The target is single-stranded DNA binding protein Ssb-like OB fold domain-containing protein.

Target sequence: MLSEVLSLAKINELKIGMRNVSLRAKIVELPEPRSVKTKLGYKTQVATATVEDESGKIKLTLWGKQMQKIGEGDTVEIRGGYLTEFRGELQLNVAREGEIKAIR

Starting nanobody, numbered sequentially rather than by an antibody scheme: QVQLVESGGGLVQAGGSLRLSCGASGTTFSINRMGWYRQASGKQRELVASIAIDGRIYYADSVKGRFTISRDNAKNTVYLQMNSLKPEDTAVYYCKADQFANDIWNTYWGQGTQVTVSS

The two are predicted to dock like this:
């Protein structure tokens, strides 16, 4: 019962500014990561995936080690997601204290 | 530095079978995910099947039940057993490897091997 109170959100329920979102979705597209440099000079990699559940699709921004154990075609579970906007498009992100992992 | 070499392509009659292999060389690090993509003439490359180092497997709907992916982690080699082949399976098949080493995610592609299925 308590775990159901913290149930997974659906993509069509997501809005700008939401935090601590839990979501399960399939990675339907994961392009090759881009190399970028932070303002502090550290190099990292970023990819914008597309994920899908029964309610829709959303862009998911993944950084560095977040991509290590996931791939295109995986069903993933996200904890600690948060929503932002880029060029009028809703973006899902995984907080540093959050997690993304593949489910068998 | 990592090099992928595919083998096992060729010409086969519809209903037949082929087994593709792809070996990775030039690294002693584990490869996080290996997979097969295909590109038919005039079409975009599409994911066929992939297998992660922990054994998670993905198949495209068009090949489920006919194709089987497997890997030998000690040899960094991935295999694709293709059964019940159809003319629409005709394509260049590419091996892909994703590797996370030294905090860098690297993607490597093979040169491709032609699979032709005649009716």
């Amino acid at each position: 019962m308590l775990s159901e109170v913290l149930s997974l959100a659906k993509i069509n329920e997501l809005k700008i500014g939401m935090r601590n979102v839990s979501l399960r979705a399939k990675i339907v597209e994961l392009p090759e990561p881009r190399s970028v440099k932070t303002k502090l000079g550290y190099k990292t990699q970023v990819a914008t995936a597309t994920v899908e559940d029964e309610s829709g699709k959303i862009k998911l921004t993944l950084w560095g080690k977040q991509m290590q154990k996931i791939g295109e075609g995986d069903t993933v579970e996200i904890r600690g997601g948060y929503l932002t906007e880029f060029r009028g498009e809703l973006q899902l992100n995984v907080a540093r204290e959050g997690e993304i992992k593949a489910i068998r | 530095q990592v090099q992928l070499v595919e083998s096992g392509g060729g010409l086969v009659q519809a209903g037949g079978s082929l087994r593709l292999s792809c070996g990775a060389s030039g690294t002693t690090f584990s490869i996080n995910r290996m997979g097969w993509y295909r590109q038919a003439s005039g079409k975009q490359r599409e994911l066929v099947a992939s297998i992660a180092i922990d054994g998670r497997i993905y198949y495209a709907d068009s090949v489920k039940g006919r194709f089987t992916i497997s890997r030998d982690n000690a040899k960094n080699t991935v295999y694709l057993q293709m059964n019940s082949l159809k003319p629409e399976d005709t394509a260049v098949y590419y091996c892909k490897a994703d590797q996370f080493a030294n905090d860098i995610w690297n993607t490597y592609w093979g040169q491709g091997t032609q699979v032709t299925v005649s009716s």

Every structure and outcome here is a computed prediction, not a laboratory measurement.

Q: In the binder, Asn32 of CDR1 hydrogen-bonds to the backbone of target Gln68, and Ile104 of CDR3 grazes target Gln45. True or false: Asn32Ser with Ile104Arg would cost the binder some of its binding.

A: True; predicted binding falls far below that of the starting design, which is kept. The mutant cannot be placed reliably on the target, so no new contacts show which mutation is responsible.

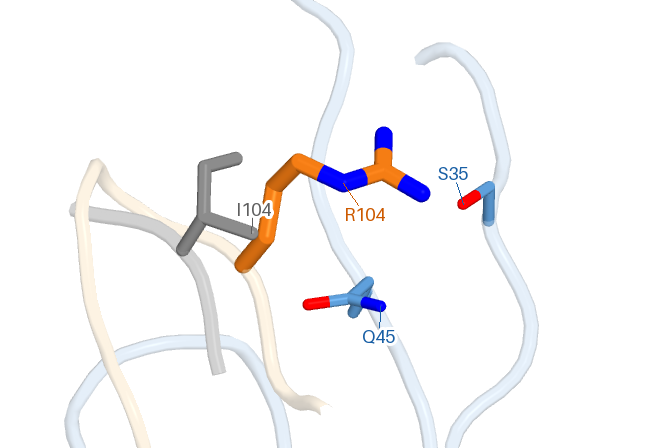
Ile104Arg is shown near target Ser35 and Gln45, with the old side chain gray, the new one orange and target residues blue. The close-ups each come from a single predicted structure, whose polar contacts are dashed; a bond that most other predictions lack is treated as absent in the text.

Q: In CDR3, Phe100 rests against target Lys65 and Gln68, while Trp105 lies on target Pro33 and makes a backbone hydrogen bond to target Gln45. After Phe100Trp and Trp105Met, how well does this binder bind?

A: Better than before, by prediction, and this becomes the best design so far. Trp100 keeps the old contacts and also reaches target Gly64. Met105 retains the backbone bond and settles against target Gln68. The broader ring and the flexible methionine may fit well together around that glutamine, though neither can be credited alone.

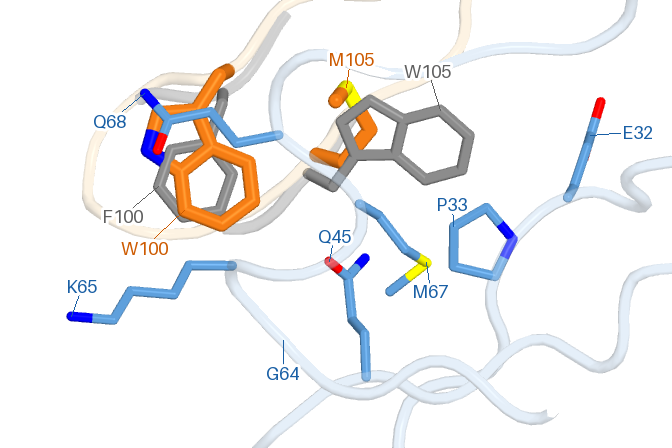
Phe100Trp and Trp105Met are shown with target Pro33, Gln45, Gly64, Lys65 and Gln68.

Q: Arg33 of CDR1 lies against target Gly71 and forms a salt bridge with target Asp74. Would Arg33Leu leave the binder binding any differently from the best design so far?

A: Yes, much more weakly in the prediction, so Arg33 stays. No dependable binding arrangement emerges. Leucine is shorter and uncharged, which makes loss of the salt bridge a likely cause.

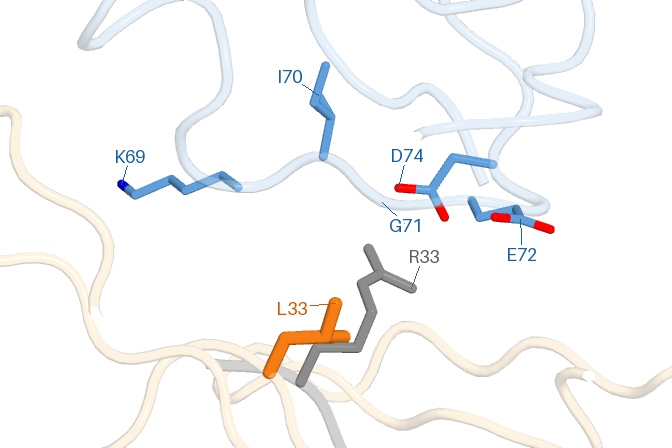
Arg33Leu is shown beside target Gly71, Glu72 and Asp74.

Q: The binder's Trp100 covers target Gly64, Lys65 and Gln68, and Thr107, also in CDR3, touches target Glu32. Does Trp100Arg with Thr107Asn leave binding intact?

A: No, the pair severely impairs predicted binding and is dropped. The mutant's position on the target is uncertain. Replacing a broad ring with a positive charge beside target Lys65 could be unfavorable, but this mutant does not separate the two changes.

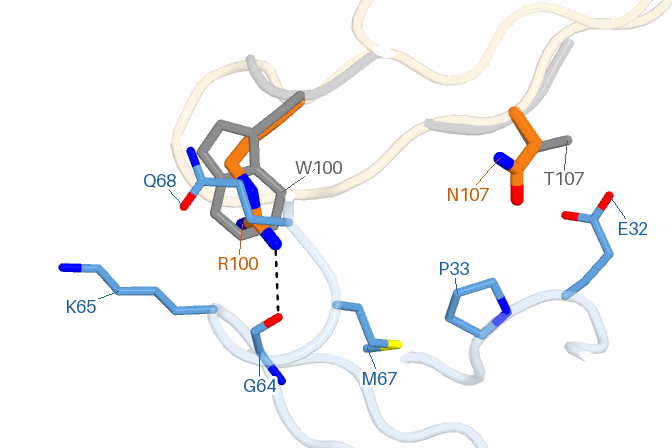
Trp100Arg and Thr107Asn appear with target Glu32, Gly64, Lys65 and Gln68.

Q: In CDR3, Asp103 has no consistent target partner, while Met105 touches target Gln68 and makes a backbone bond to target Gln45. True or false: Asp103Gly with Met105Trp would cost the binder some of its binding.

A: True; some predicted binding is lost, and neither mutation is kept. Trp105 preserves the bond and meets target Pro33, Met67 and Gln68, so lost contacts do not explain the decline. Glycine may loosen the loop, or the large ring may fit less comfortably than methionine.

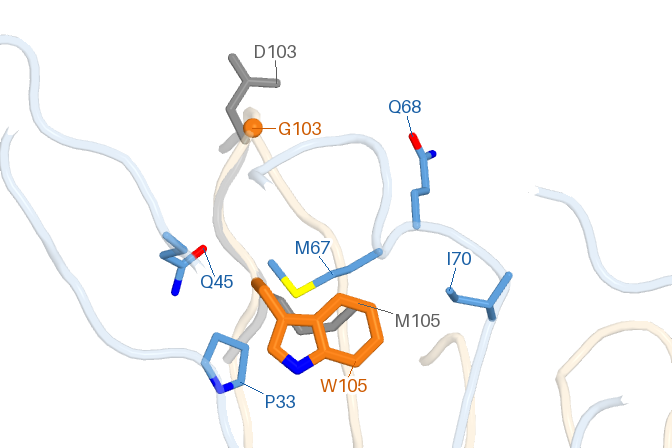
Asp103Gly and Met105Trp are shown with target Pro33, Gln45, Met67 and Gln68.

Q: The binder's Asn32 now only brushes target Gln68, while its Arg33 holds target Gly71 and Asp74. After Asn32Gln and Arg33Phe, how well does this binder bind?

A: It is expected to bind far less well, and the mutant is set aside. Gln32 makes the same marginal contact. Phe33 spreads over target Lys69, Ile70 and Gly71 but cannot form the salt bridge, suggesting that extra packing is a poor substitute for charge pairing here.

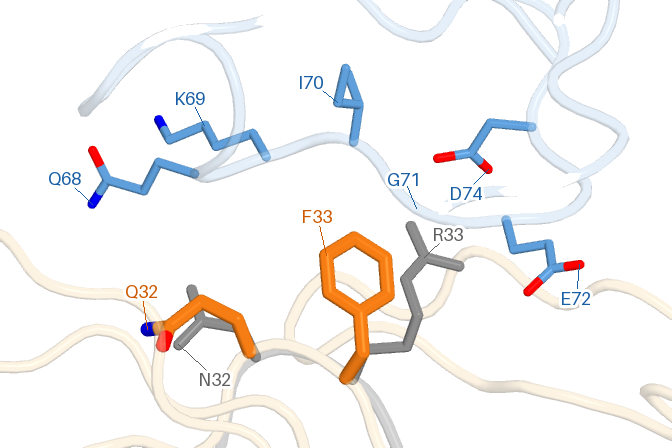
Asn32Gln and Arg33Phe appear alongside target Gln68, Lys69, Ile70, Gly71 and Asp74.

Q: Arg33Asn puts a small amide in place of the binder arginine that meets target Gly71 and Asp74. Would it leave the binder binding any differently?

A: Yes, modelled binding is much weaker, and arginine is retained. The prediction offers no trustworthy placement. Asparagine can form hydrogen bonds, but polarity without arginine's reach and charge appears insufficient.

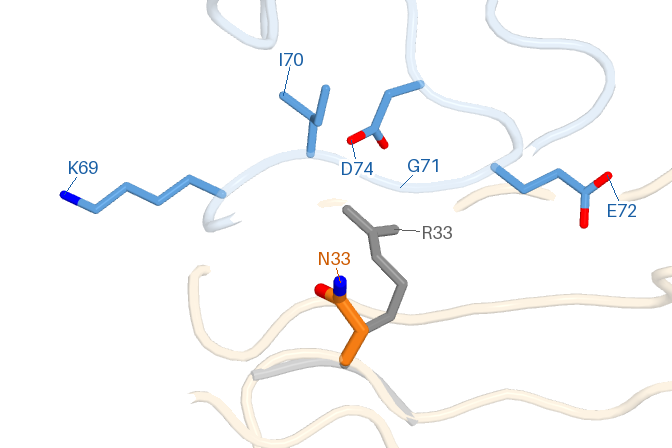
Arg33Asn is laid onto the earlier design's pose, near target Gly71 and Asp74.

Q: Arg56 of CDR2 hydrogen-bonds to the backbone of target Lys69, forms a salt bridge with target Asp74, and leans on target Ala102 and Arg104. Does Arg56Gly leave binding intact?

A: Yes, and it improves predicted binding, giving a new best design so far. Gly56 retains only a glancing contact with target Arg104, and binder Arg33 now sits near that same positive residue. These contacts do not explain a gain. Possibly the old side chain crowded too much positive charge around target Arg104, or glycine suits the CDR2 turn better.

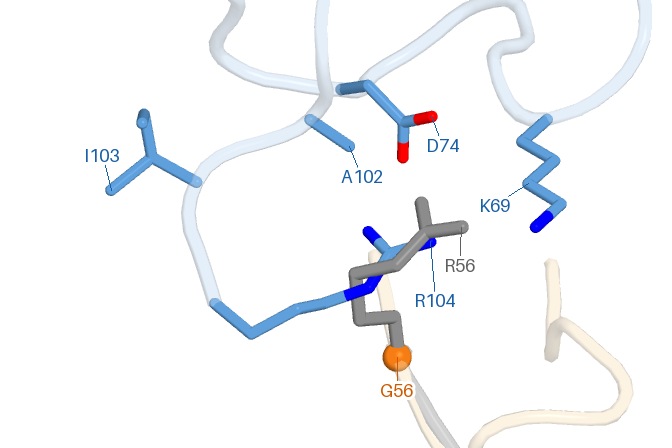
Arg56Gly is shown with target Lys69, Asp74, Ala102 and Arg104.

Q: The binder's Arg33 still meets target Gly71 and Asp74, and Tyr58 of CDR2 rests on target Lys26 and Gly73. True or false: Arg33Lys with Tyr58Leu would cost the binder some of its binding.

A: True, and the predicted loss is large, so both are discarded. No convincing complex forms in the model. Lysine keeps the charge but may miss the hydrogen-bonding geometry of arginine's flat tip; the leucine could also be responsible.

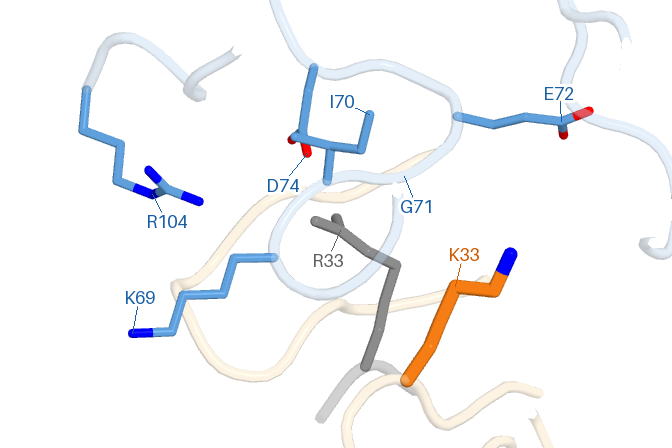
Arg33Lys is shown near target Gly71, Asp74 and Arg104.

Q: With Gly56 in place, binder Arg33 contacts target Gly71 and Asp74 while lying close to the like charge of target Arg104. After Arg33Leu in this setting, how well does the binder bind?

A: Far less well, according to the prediction, and Arg33 remains. The leucine mutant again lacks a reliable placement. Any relief from repulsion seems small beside the cost of giving up the salt bridge.

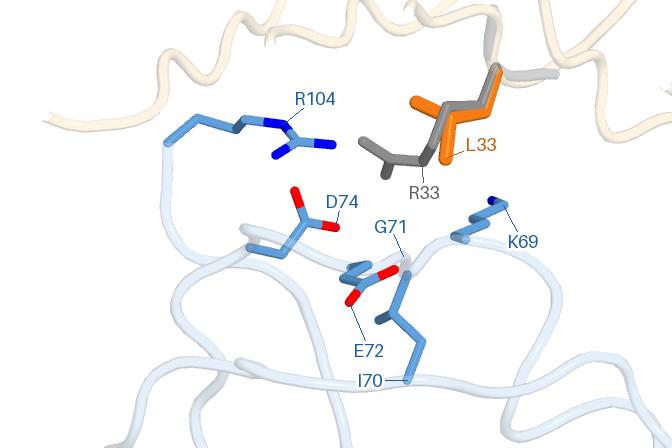
Arg33Leu is overlaid on the earlier design's pose, with target Gly71, Asp74 and Arg104.

Q: In CDR2, Asp54 forms a salt bridge with target Arg104, and Tyr58 touches target Lys26 and Gly73. Would Asp54Val with Tyr58Met leave the binder binding any differently?

A: Yes, it is predicted to bind much more weakly, and the pair is not kept. How the mutant sits on the target is unresolved. Valine cannot pair with the target's arginine, a plausible cause, although methionine's share is unknown.

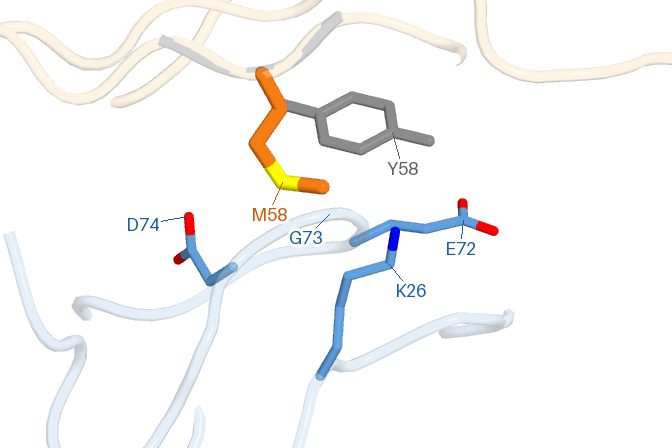
Tyr58Met is laid onto the earlier design's pose, beside target Lys26, Gly73 and Asp74.

Q: The binder's Trp100 spans target Gly64, Lys65 and Gln68, and its Met105 engages target Gln45 and Gln68. Does Trp100Phe with Met105Phe leave binding intact?

A: No, it impairs computed binding, so tryptophan and methionine stay. Phe100 no longer reaches target Gly64. Phe105 keeps the backbone bond but shifts from target Gln68 to Pro33 and Met67, and binder Ile104 loses its packing against target Gln45. The two phenylalanines may seat CDR3 less snugly.

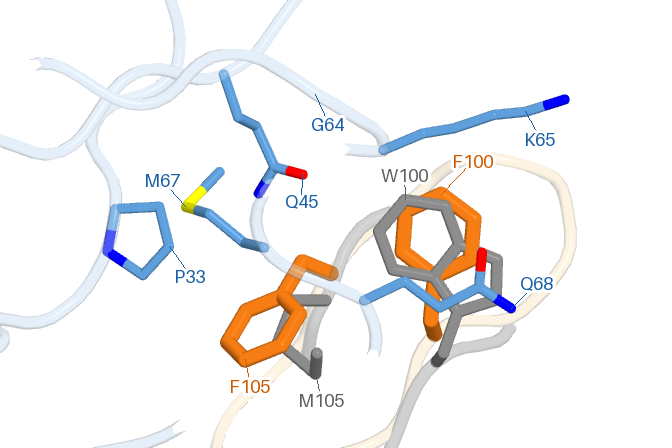
Trp100Phe and Met105Phe appear with target Pro33, Gln45, Gly64, Met67 and Gln68.

Q: Binder Asp54 pairs with target Arg104, while binder Trp100 lies across target Gly64, Lys65 and Gln68. True or false: Asp54Glu with Trp100Phe would cost the binder some of its binding.

A: True; predicted binding drops sharply, and the best design so far stands. Phe100 here touches the same residues as tryptophan, but Glu54 loses the salt bridge and merely skims target Lys69. The longer acid may misplace its charge, though the smaller ring could contribute too.

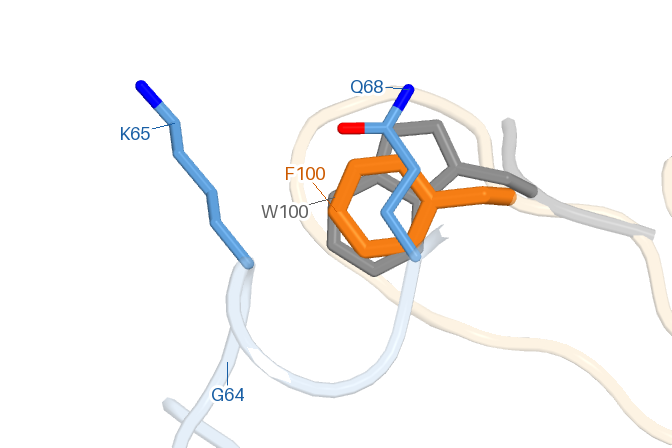
Trp100Phe is shown against target Gly64, Lys65 and Gln68.

Q: In CDR3, Trp100 sits on target Gly64, Lys65 and Gln68, and Ile104 presses against target Gln45. After Trp100Glu and Ile104Gln, how well does this binder bind?

A: Much less well in the model, so neither is carried forward. There is no reliable arrangement to inspect. Both mutations replace nonpolar surface with polar groups, and any attraction between glutamate and target Lys65 apparently fails to compensate.

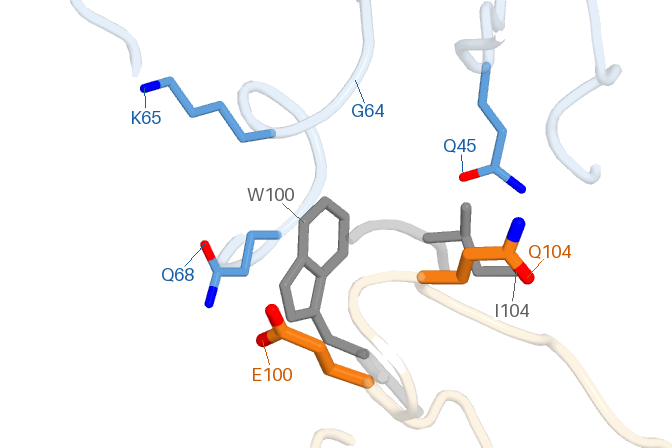
Trp100Glu and Ile104Gln are overlaid on the earlier design's pose, with target Gln45, Gly64, Lys65 and Gln68.

Q: Asp98 of CDR3 makes no lasting target contact, while binder Met105 meets target Gln45 and Gln68. Would Asp98Arg with Met105Phe leave the binder binding any differently?

A: Yes, more weakly by prediction, and the mutant is dropped. Arg98 lightly brushes the target from Leu30 to Pro33. Phe105 keeps the backbone bond and touches target Met67 and Gln68, and binder Thr107 gains a hydrogen bond to target Glu32. However, binder Ile104 loses its packing against target Gln45, as in the earlier Phe105 mutant, hinting that this ring disturbs its neighbor.

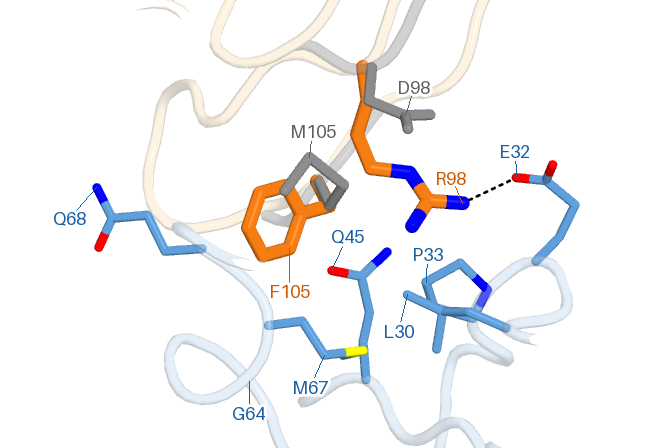
Asp98Arg and Met105Phe appear with target Leu30, Glu32, Gln45, Met67 and Gln68.

Q: Binder Tyr58 rests against target Lys26 and Gly73, and binder Thr107 against target Glu32. Does Tyr58Asn with Thr107Asn leave binding intact?

A: Yes, and predicted binding improves, making this the best design so far. Asn58 gives up target Lys26, keeps Gly73 and adds a hydrogen bond to Asp74. Asn107 touches target Glu32 as threonine did. An amide donating to the target's acid is a plausible source of the gain, but neither mutation is tested alone.

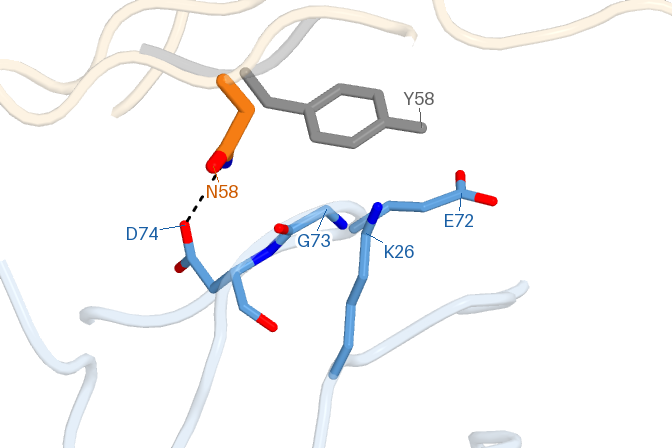
Tyr58Asn is shown with target Lys26, Glu72, Gly73 and Asp74.

Q: Binder Arg33 lies on target Gly71, near target Arg104, and now shares target Asp74 with binder Asn58. True or false: Arg33Trp would cost the binder some of its binding.

A: True; the computed loss is large, and arginine stays. The mutant finds no well-defined place on the target. A bulky neutral ring seems unable to replace the salt bridge, even with Asn58 available to bond to the same acid.

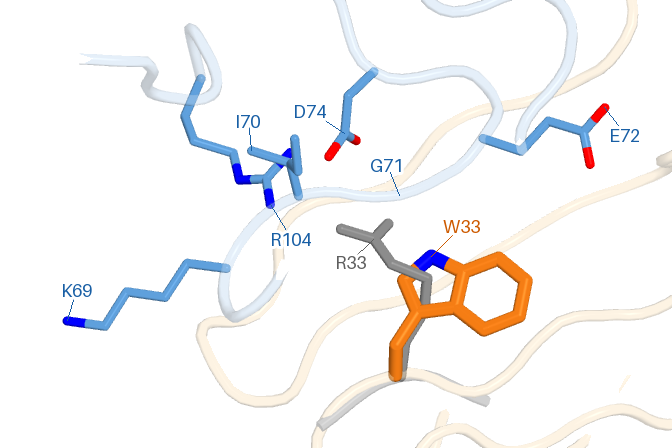
Arg33Trp is laid onto the earlier design's pose, near target Gly71, Asp74 and Arg104.

Q: Asn32 of CDR1 just reaches target Gln68, and Ala52 of CDR2 grazes target Arg104. After Asn32Thr and Ala52Gln, how well does this binder bind?

A: It is predicted to bind far less well, and both are rejected. Thr32 has no stable partner, and Gln52 only skims target Lys69. Binder Asp103 gains a salt bridge with target Lys65, but packing is lost between Arg33 and target Gly71 and between Met105 and target Gln68. Changes at lightly contacting positions may thus shift how the whole binder sits.

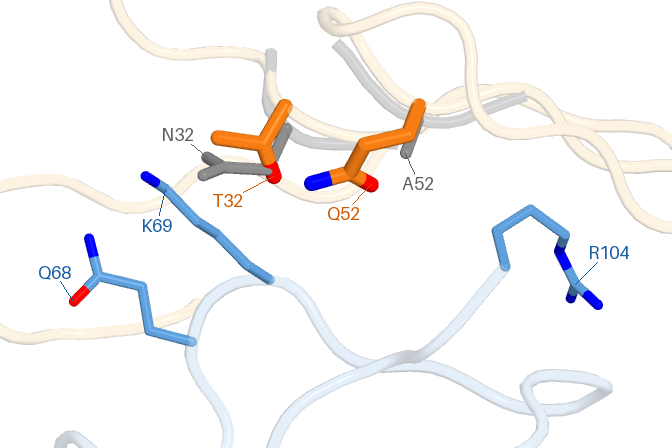
Asn32Thr and Ala52Gln are shown with target Gln68, Lys69 and Arg104.

Q: Binder Asp54 pairs with target Arg104, and binder Met105 now touches target Pro33 and Gln68 while keeping its backbone bond to Gln45. Would Asp54Tyr with Met105Gln leave the binder binding any differently?

A: Yes, expected binding is much weaker, and the mutant is not kept. Its placement is too uncertain to assign contacts. Losing the negative charge, making the methionine site more polar, or both could account for this.

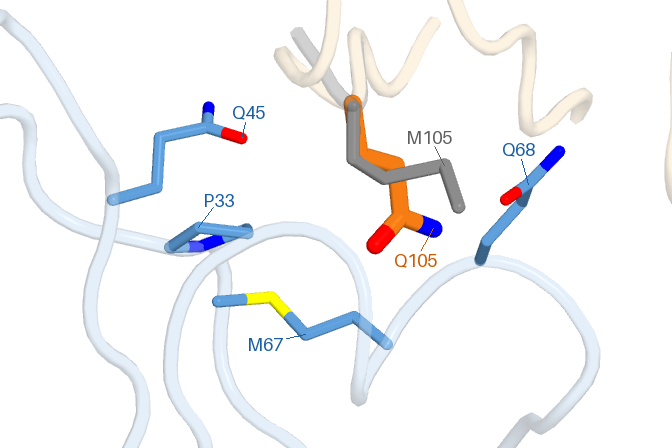
Met105Gln is overlaid on the earlier design's pose, among target Pro33, Gln45, Met67 and Gln68.

Q: Which design is best overall?

A: The one carrying Arg56Gly, Tyr58Asn, Phe100Trp, Trp105Met and Thr107Asn. It is predicted to bind far better than the starting design, and its interface is modelled with confidence.

Final sequence: QVQLVESGGGLVQAGGSLRLSCGASGTTFSINRMGWYRQASGKQRELVASIAIDGGINYADSVKGRFTISRDNAKNTVYLQMNSLKPEDTAVYYCKADQWANDIMNNYWGQGTQVTVSS

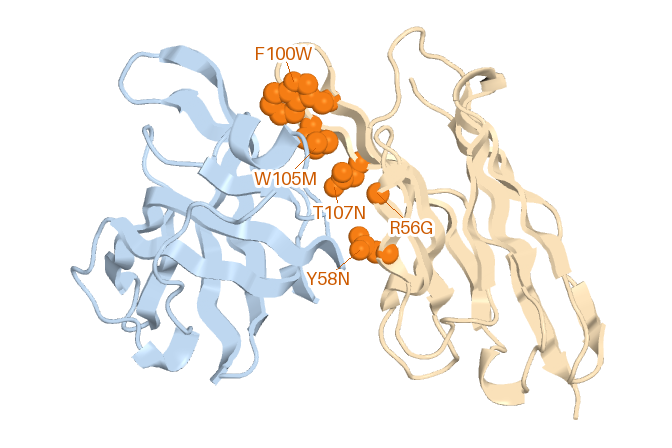
The whole final complex is shown with the target pale blue, the binder pale orange and side chains that differ from the start as orange spheres.

Q: What does this target want from a binder?

A: The predictions favor precisely placed polar groups in CDR1 and CDR2. The clearest is Arg33, lying over target Gly71 and pairing with target Asp74. Asp54 opposite target Arg104 and Asn58 bonding to target Asp74 also appear favored, though that evidence comes from double mutants. At binder position 56, glycine is preferred to arginine despite making fewer contacts.

In CDR3, they favor a broad Trp100 over target Gly64, Lys65 and Gln68, together with a flexible Met105 against target Pro33 and Gln68. Target Gln45 takes a backbone bond from Met105 and packing from Ile104, and Asn107 is accommodated beside target Glu32. Framework Tyr37 and Leu47 meet target Glu72, but alternatives there are untested.

The predictions argue most strongly against replacing Arg33. Less conclusively, they disfavor changing Asp54 even to glutamate, putting a charge at binder position 100 or an aromatic ring at 105, making 104 polar, and treating lightly contacting positions such as 32 and 52 as free to vary.